# Side-chain preferences of a minibinder for a GNAT-family N-acetylglutamate synthase

The target is an N-acetylglutamate synthase of the GNAT family from the Bacteroidota/Chlorobiota group, and the sequence used here may represent a single domain.

Target sequence: MHTVINDEAFLKKGFKISTDKSLLDFDMIYNYLSKESYWSKGIPVEKVKESIESSMCFGIYKDDKQIGFARVITDKAIFAYLCDVFILEDFRRLGLSKWLMQTILSHPDLQGLRRWLLATADAHGLYNQFGFTTINNPERWLGIYTPFKTDGEHK

The site spans two stretches of the target chain. The first includes a helix bearing Asp7, Glu8 and Leu11, a strand running through Lys16 and Ser18, and the loop residues Thr19 and Asp20. In the second, a helix carrying Gln102, Thr103, Leu105 and Ser106 leads into a loop containing His107, Pro108, Asp109, Gln111 and Gly112. The binder, a 94-residue minibinder, meets this surface with its first and third helices.

Starting binder sequence: SDEQIQGLQQWYVYSVRYARLQYELAKQKGALGDPEIARLLAEIEAQLEAIRRALEAFPGVPEGDKEREIERIEAMLKALARDMRRLEAAAQAQ

Co-folded model of the target and the binder:
């Protein structure tokens, strides 16, 4: 980590980050993931509900209104997968993505892990700043992909 | 190589930043006077200072004791993490 993020500056401007799921604006999250995101277009509403329940979730807020989200799938011991990261367009280019990443990586439940993983189409520069790189020995990583029946219905 | 101690140093740096975030959030909610929050903040500050001193002293630890000292620092960081979770939960209850 090579850049110090000033939490006080963001807090004074009315920004807040929290893992309290009771604060999440589910409708905003669902709408963004199902209709705006390139990675989850058409995702069924029940899948979003289940994913939030089973994951560690970070909400980012301006004056108590949710303006972004991140989800971490983790056993809190060995592995974490970062996904569903977004900041609403009107709040981009304010340093909030870096602040969100700093807060996620600083969380006490997420320390001492052997491996963090994520996939991104276009945000490599952001994640490289926090030490993410292309995986060594990528041939050792295998996957199965099965689309949901509703994938793409909202196009 | 000193990859283990570098990892503990990174953990410490992240812990300092997260503790500061939680302090500022409690301050904004006017919760610094809550007895449980005040107690947890004081304990976390003492833990951070103890960990800082242990990391600073590490280069002088005899080679045969280094693995034990790494385990001790890791245990201190784990205890700190537990208290930070309690602080976050207490602040959320406000």
């Amino acid at each position: 980590m090579h850049t110090v993020i000033n939490d006080e500056a963001f807090l004074k401007k009315g920004f807040k980050i929290s893992t309290d799921k009771s604060l999440l604006d589910f409708d905003m999250i669902y709408n963004y993931l199902s209709k705006e995101s390139y990675w989850s277009k058409g995702i069924p509403v029940e899948k979003v509900k289940e994913s939030i329940e089973s994951s560690m979730c970070f909400g980012i807020y301006k004056d108590d209104k949710q303006i972004g989200f991140a989800r971490v799938i983790t056993d809190k011991a060995i592995f974490a997968y970062l996904c569903d990261v977004f900041i609403l367009e009107d709040f981009r280019r304010l340093g909030l993505s870096k602040w969100l990443m700093q807060t996620i990586l600083s969380h006490p439940d997420l320390q001492g892990l052997r491996r963090w993983l994520l996939a991104t189409a276009d945000a490599h520069g952001l994640y490289n700043q926090f030490g993410f790189t292309t995986i060594n020995n990528p041939e050792r990583w295998l996957g199965i992909y099965t689309p949901f029946k509703t994938d793409g219905e909202h196009k | 190589s000193d990859e283990q101690i570098q990892g503990l140093q990174q953990w410490y740096v992240y812990s300092v930043r997260y503790a500061r975030l939680q302090y500022e959030l409690a301050k904004q909610k006017g919760a610094l006077g809550d007895p449980e929050i005040a107690r947890l903040l004081a304990e976390i500050e003492a833990q951070l200072e103890a960990i800082r001193r242990a990391l600073e002293a590490f280069p002088g630890v005899p080679e045969g004791d280094k693995e034990r000292e790494i385990e001790r620092i890791e245990a201190m960081l784990k205890a700190l993490a537990r208290d930070m979770r309690r602080l976050e939960a207490a602040a959320q209850a406000q």

All structures and outcomes below come from computational prediction, with no laboratory measurement behind them. Each round mutates the best design so far and is ranked against it.

## Helix 1 along the target's helices

Round 1 makes the mutation E24L. The binder's Glu24 lies against the target's Glu8 and Leu11, which brings two negative charges close together. The variant ranks higher, and E24L is carried forward. Leu24 keeps the same neighbours, so the gain probably comes from removing the repulsion while giving Leu11 a nonpolar partner.

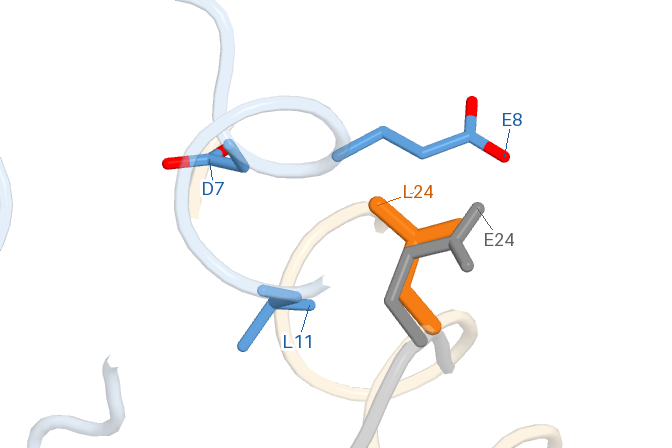
The E24L mutation, with the old side chain in gray, the new one in orange, and target residues Asp7, Glu8 and Leu11 in blue. Throughout, dashed lines are the polar contacts of just the one model drawn; some don't hold up in repeat predictions, and the text doesn't count them.

Round 2 tries L24R, putting a positive charge where leucine touches the target's Glu8 and Leu11. Predicted affinity is far lower, and Leu24 stays. Arginine reaches the same residues and adds a salt bridge to the target's Asp7. Since leucine outranks both glutamate and arginine, this position seems to favor a compact hydrophobic group despite its acidic surroundings.

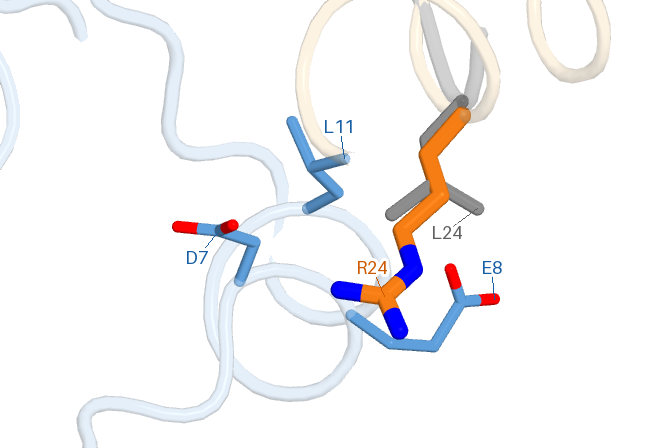
L24R beside target residues Asp7, Glu8 and Leu11.

Round 3 combines Y14W and L21G. The binder's Tyr14 rests on the target's Leu105, Ser106 and Gln111, while Leu21 meets Asp7. The pair ranks far worse and is set aside. The model gives no reliable placement for the binder, so contacts cannot explain the result. Tryptophan may be too bulky, and glycine may destabilize the helix, but their effects are not separated.

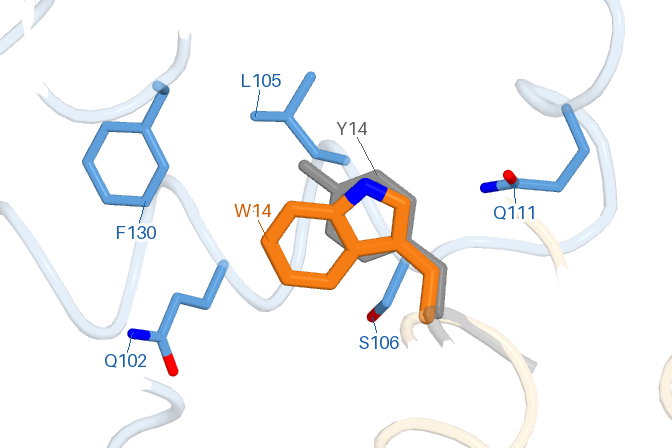
Y14W among target residues Gln102, Leu105, Ser106, Gln111 and Phe130.

In round 4, Y14N alone replaces the ring lying against the target's Leu105, Ser106 and Gln111. This variant is expected to be a stronger binder and becomes the best design so far. Asn14 hydrogen-bonds to the Leu105 backbone and to Gln111 while still touching Ser106, which suggests that a short amide suits this polar helix end. Elsewhere, the binder's Tyr18 gains contact with Thr103, and its Gln92 bonds to Thr19. The improvement comes even though the binder's Arg17 loses a salt bridge to Asp7 and hydrogen bonds to Thr103 and Ser106.

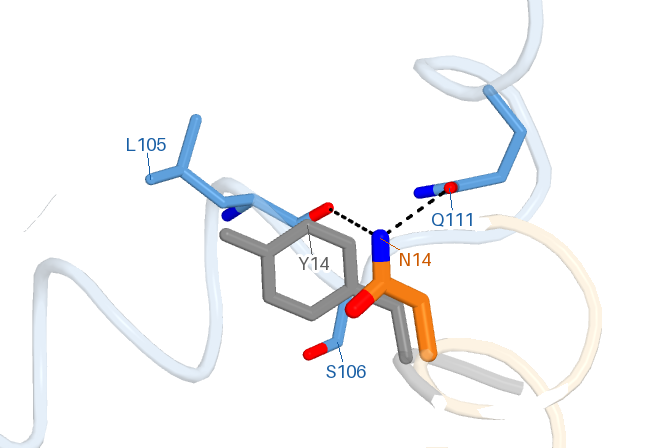
Y14N with target residues Leu105, Ser106 and Gln111.

Round 5 pairs N14S with L21R, changing the asparagine bonded to the target's Leu105 and Gln111 and the leucine beside its Asp7. The result ranks far lower, and neither mutation is kept. Ser14 touches only Ser106, while Arg21 reaches Asp7 and Thr103 without forming a salt bridge. The binder's Tyr18 also loses contact with Thr103 and Ser106, and its Glu88 loses a hydrogen bond to His107. Serine may be too short to replace the amide, although the arginine could share responsibility.

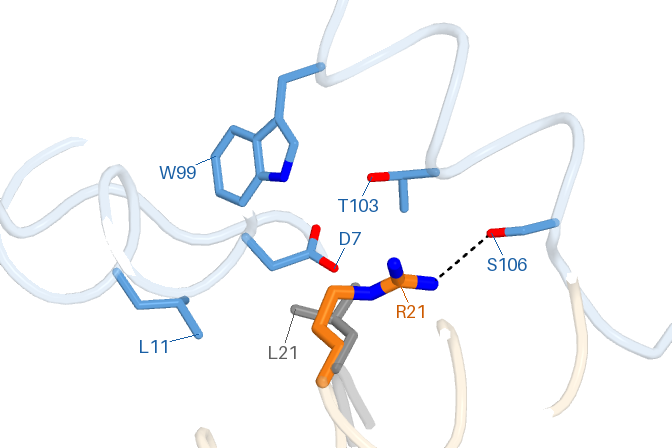
L21R near target residues Asp7, Leu11, Trp99, Thr103 and Ser106.

## The target's loops and the helices facing them

Round 6 introduces W11Y where the binder's Trp11 covers the target's Gln111 and Gly112. Predicted affinity is lower, so tryptophan remains. Tyr11 keeps Gln111 but no longer reaches Gly112, and a new contact between the binder's Leu21 and Thr103 does not make up the difference. The broader indole ring probably covers this loop better.

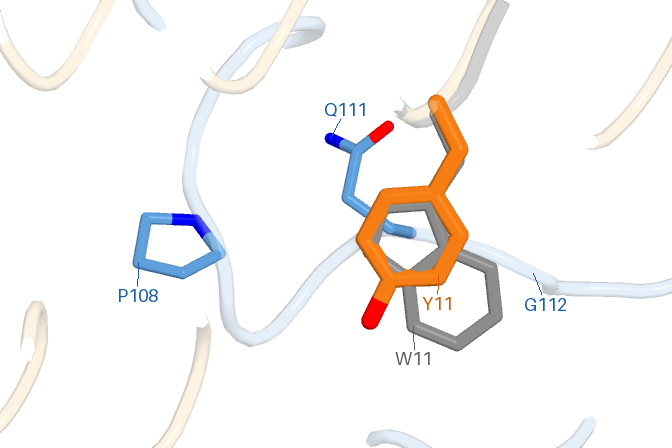
W11Y next to target residues Pro108, Gln111 and Gly112.

Round 7 alters both contacting helices with L24P and E88Q. The binder's Leu24 sits against Glu8 and Leu11, and its Glu88 hydrogen-bonds to the target's Thr19 and His107. The variant ranks far worse and is dropped. Its bound arrangement is too uncertain to interpret. Proline within a helix is a plausible cause, since it interrupts backbone hydrogen bonding, but the effect of neutralizing Glu88 remains unknown.

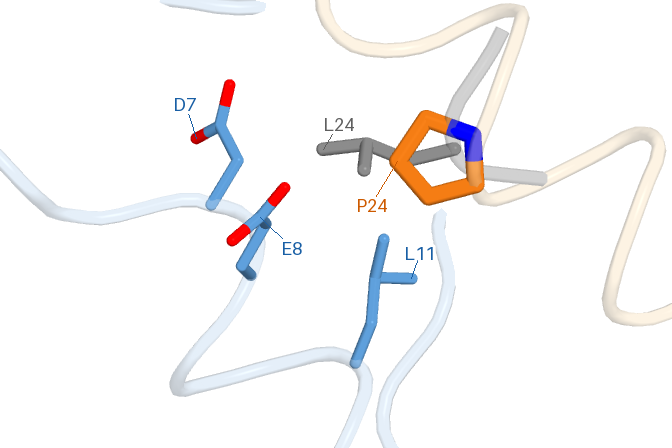
L24P with target residues Asp7, Glu8 and Leu11.

The mutation in round 8 is A81Y, at a small helix 3 residue that touches the target's Pro108. The design is expected to be a much weaker binder, and Ala81 is retained. Tyr81 still meets Pro108 and adds a hydrogen bond to Asp109. However, the binder's Arg85 loses its packing against Asp109, Glu88 its bond to His107, and Tyr18 its contact with Thr103, while Arg17 and Leu24 pick up the target's Asp7. Such widespread changes suggest that the large ring shifts how the binder sits.

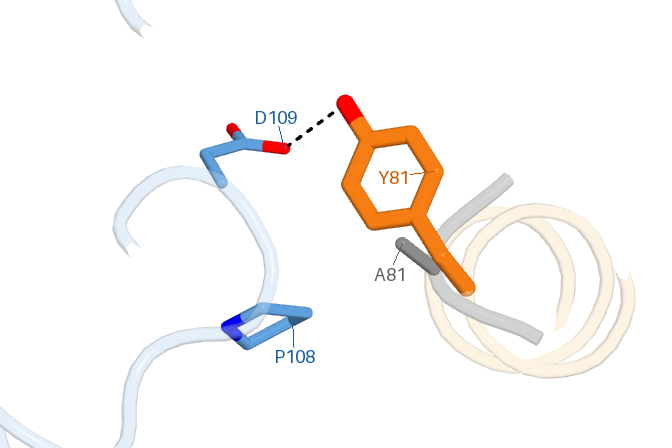
A81Y beside target residues Pro108 and Asp109.

Round 9 makes M84Y and E88V together. The binder's Met84 leans on Pro108, and its Glu88 bonds to Thr19 and His107. Predicted affinity is far lower, leaving the best design so far unchanged. Tyr84 keeps the proline contact, but Val88 has no lasting contact with the target. The binder's Gln92 also loses Thr19 and its Tyr18 loses Thr103 and Ser106, although Arg17 regains Asp7 and Ser106. Losing the glutamate's hydrogen bonds is a likely cost, and added bulk at position 84 may be another.

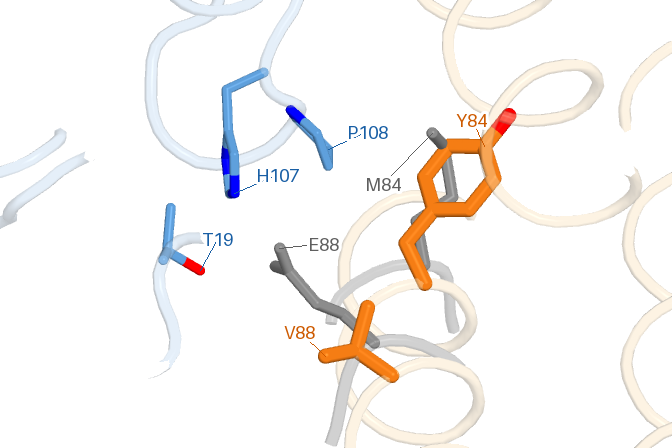
M84Y and E88V with target residues Thr19, His107 and Pro108.

Round 10 tests Q92Y near the end of helix 3, where glutamine bonds to the target's Thr19 and lies against Asp20. It ranks lower, and Gln92 stays. Tyr92 touches Ser18 and Asp20 and hydrogen-bonds to Ser18 and the Thr19 backbone. The binder's Arg17 recovers its links to Asp7, Thr103 and Ser106, while its Tyr18 loses Thr103. These mostly favorable-looking contacts do not explain the decline.

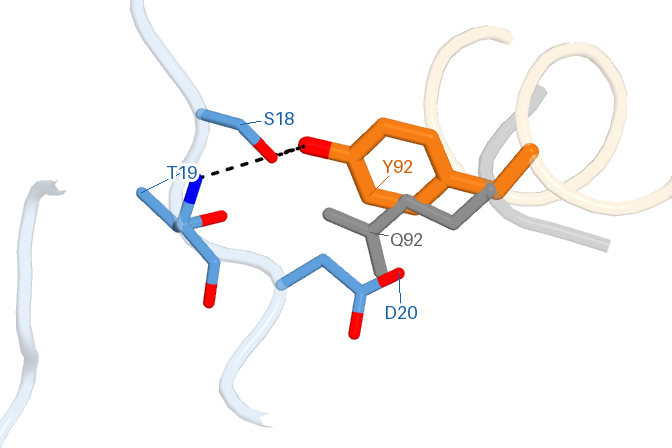
Q92Y alongside target residues Ser18, Thr19 and Asp20.

## The aromatic contact at Pro108 and its flanks

Round 11 combines Y18F and L25E. The binder's Tyr18 lies across the target's Thr103, Ser106, His107 and Pro108, and its Leu25 touches Leu11 and Lys16. The variant ranks better, and both mutations are carried forward. Phe18 retains Ser106, His107 and Pro108, whereas Glu25 touches only Leu11, with no salt bridge to Lys16. On helix 3, Arg85 now rests against Pro108 and Glu88 against His107. Removing the hydroxyl may let the target loop settle more closely, but neither mutation can be credited alone.

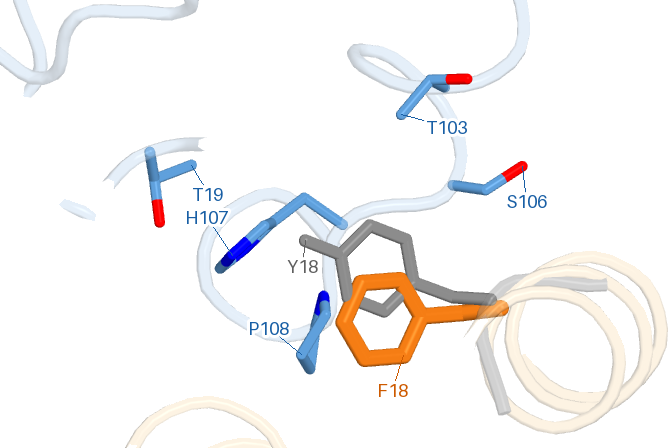
Y18F among target residues Thr19, Thr103, Ser106, His107 and Pro108.

In round 12, F18I replaces the ring over the target's Ser106, His107 and Pro108, and L24F replaces the leucine facing Glu8 and Leu11. This design ranks far lower and is not kept. No dependable binding geometry emerges to show why. Isoleucine may be a poor substitute for a flat ring, or phenylalanine may crowd position 24.

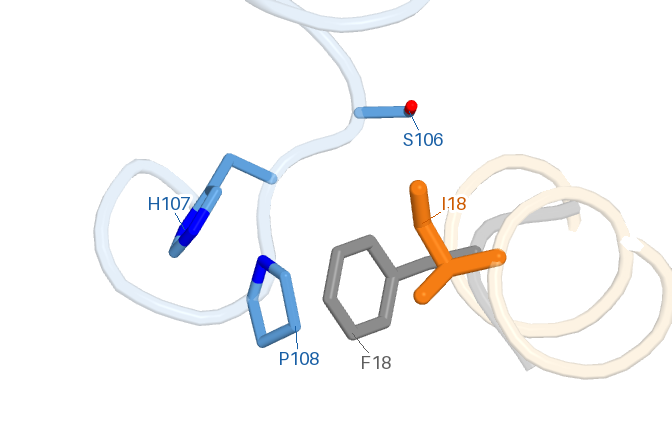
F18I with target residues Ser106, His107 and Pro108.

Round 13 brings together L24N and R85Y. The binder's Leu24 contacts Glu8 and Leu11, while its Arg85 lies along Pro108 and forms a salt bridge with Asp109. A much weaker binder is expected, and both mutations are discarded. Asn24 only grazes Asp7, Glu8 and Leu11, and Tyr85 scarcely reaches Asp109. The binder's Glu88 loses its packing against His107 and Gln92 its bond to Thr19, while its Arg20 meets the target's Val4 and its Lys27 pairs with Glu8. The decline plausibly reflects giving up a hydrophobic contact and the Asp109 salt bridge together, in unknown proportions.

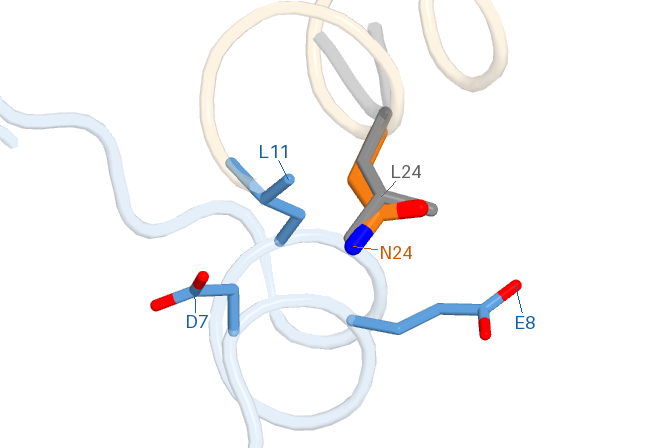
L24N near target residues Asp7, Glu8 and Leu11.

Round 14 makes F18W, enlarging the ring that covers the target's Ser106, His107 and Pro108. The ranking is essentially unchanged, so Phe18 remains. Trp18 touches the same residues, though the binder's Arg85 loses contact with Pro108. The position appears to accommodate a larger aromatic group without benefiting from it.

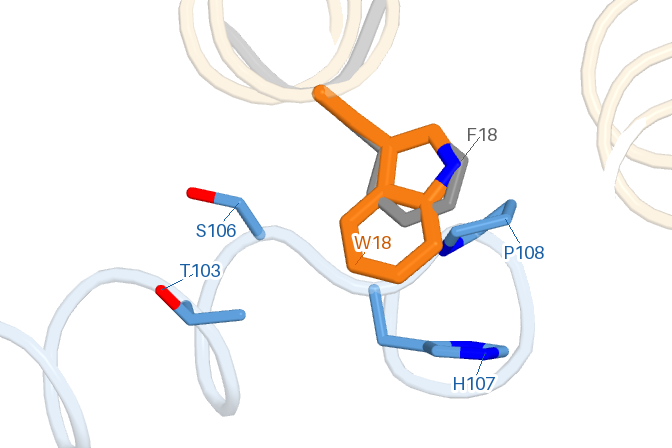
F18W beside target residues Thr103, Ser106, His107 and Pro108.

Round 15 pairs W11T with Q92H. The binder's Trp11 spans Gln111 and Gly112, and its Gln92 engages Thr19 and Asp20. Predicted affinity is lower, and neither mutation is adopted. Thr11 keeps only Gln111, His92 keeps only Asp20, and the binder's Arg85 again loses Pro108. Reduced coverage of Gly112 would agree with round 6, but the missing bond to Thr19 may also contribute.

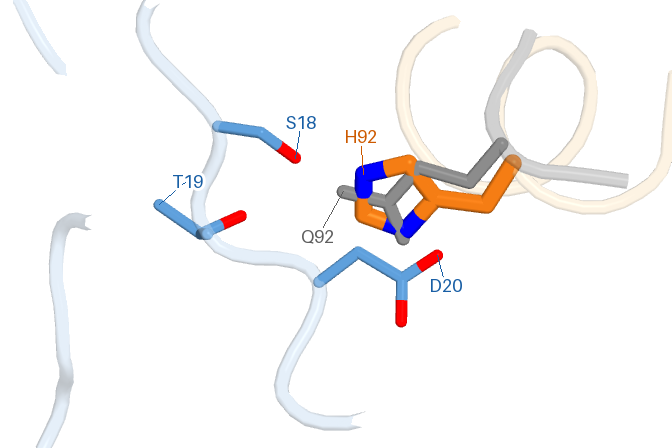
Q92H with target residues Ser18, Thr19 and Asp20.

## The interface as a whole

The best design overall comes from round 11 and carries Y14N, Y18F, E24L and L25E. It ranks far higher than the starting design, and its interface is predicted with confidence.

Final binder sequence: SDEQIQGLQQWYVNSVRFARLQYLEAKQKGALGDPEIARLLAEIEAQLEAIRRALEAFPGVPEGDKEREIERIEAMLKALARDMRRLEAAAQAQ

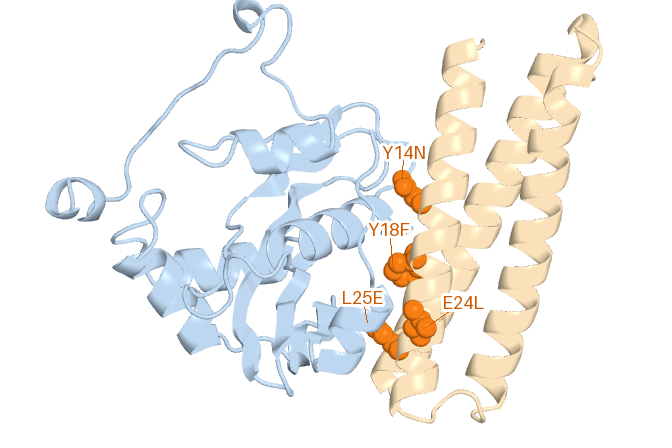
The whole final complex, with the target in pale blue, the binder in pale orange, and side chains that differ from the start as orange spheres.

The predictions favor a binder that surrounds the target's Pro108 loop with two helices. On helix 1, they favor a broad tryptophan at position 11 over Gln111 and Gly112, an asparagine at 14 bonding to the Leu105 backbone and Gln111, and an aromatic ring at 18, where phenylalanine and tryptophan serve about equally. Leucine is the preferred residue tried at 24, against Glu8 and Leu11. The support for the binder's Leu21 and Glu25 is less direct, because those positions change only in paired mutations.

On helix 3, the predictions favor a small residue at 81 against Pro108 and glutamine at 92 beside Thr19 and Asp20. Paired mutations also suggest keeping Met84 against Pro108, Arg85 for its salt bridge to Asp109, and Glu88 for its hydrogen bonds to Thr19 and His107.

They disfavor either charge at 24, a smaller side chain at 11 and tyrosine at 81 or 92, and they give reason for caution with glycine or proline within helix 1. New polar contacts are not enough on their own, since Arg24, Tyr81 and Tyr92 each make them and still rank below the residues they replace.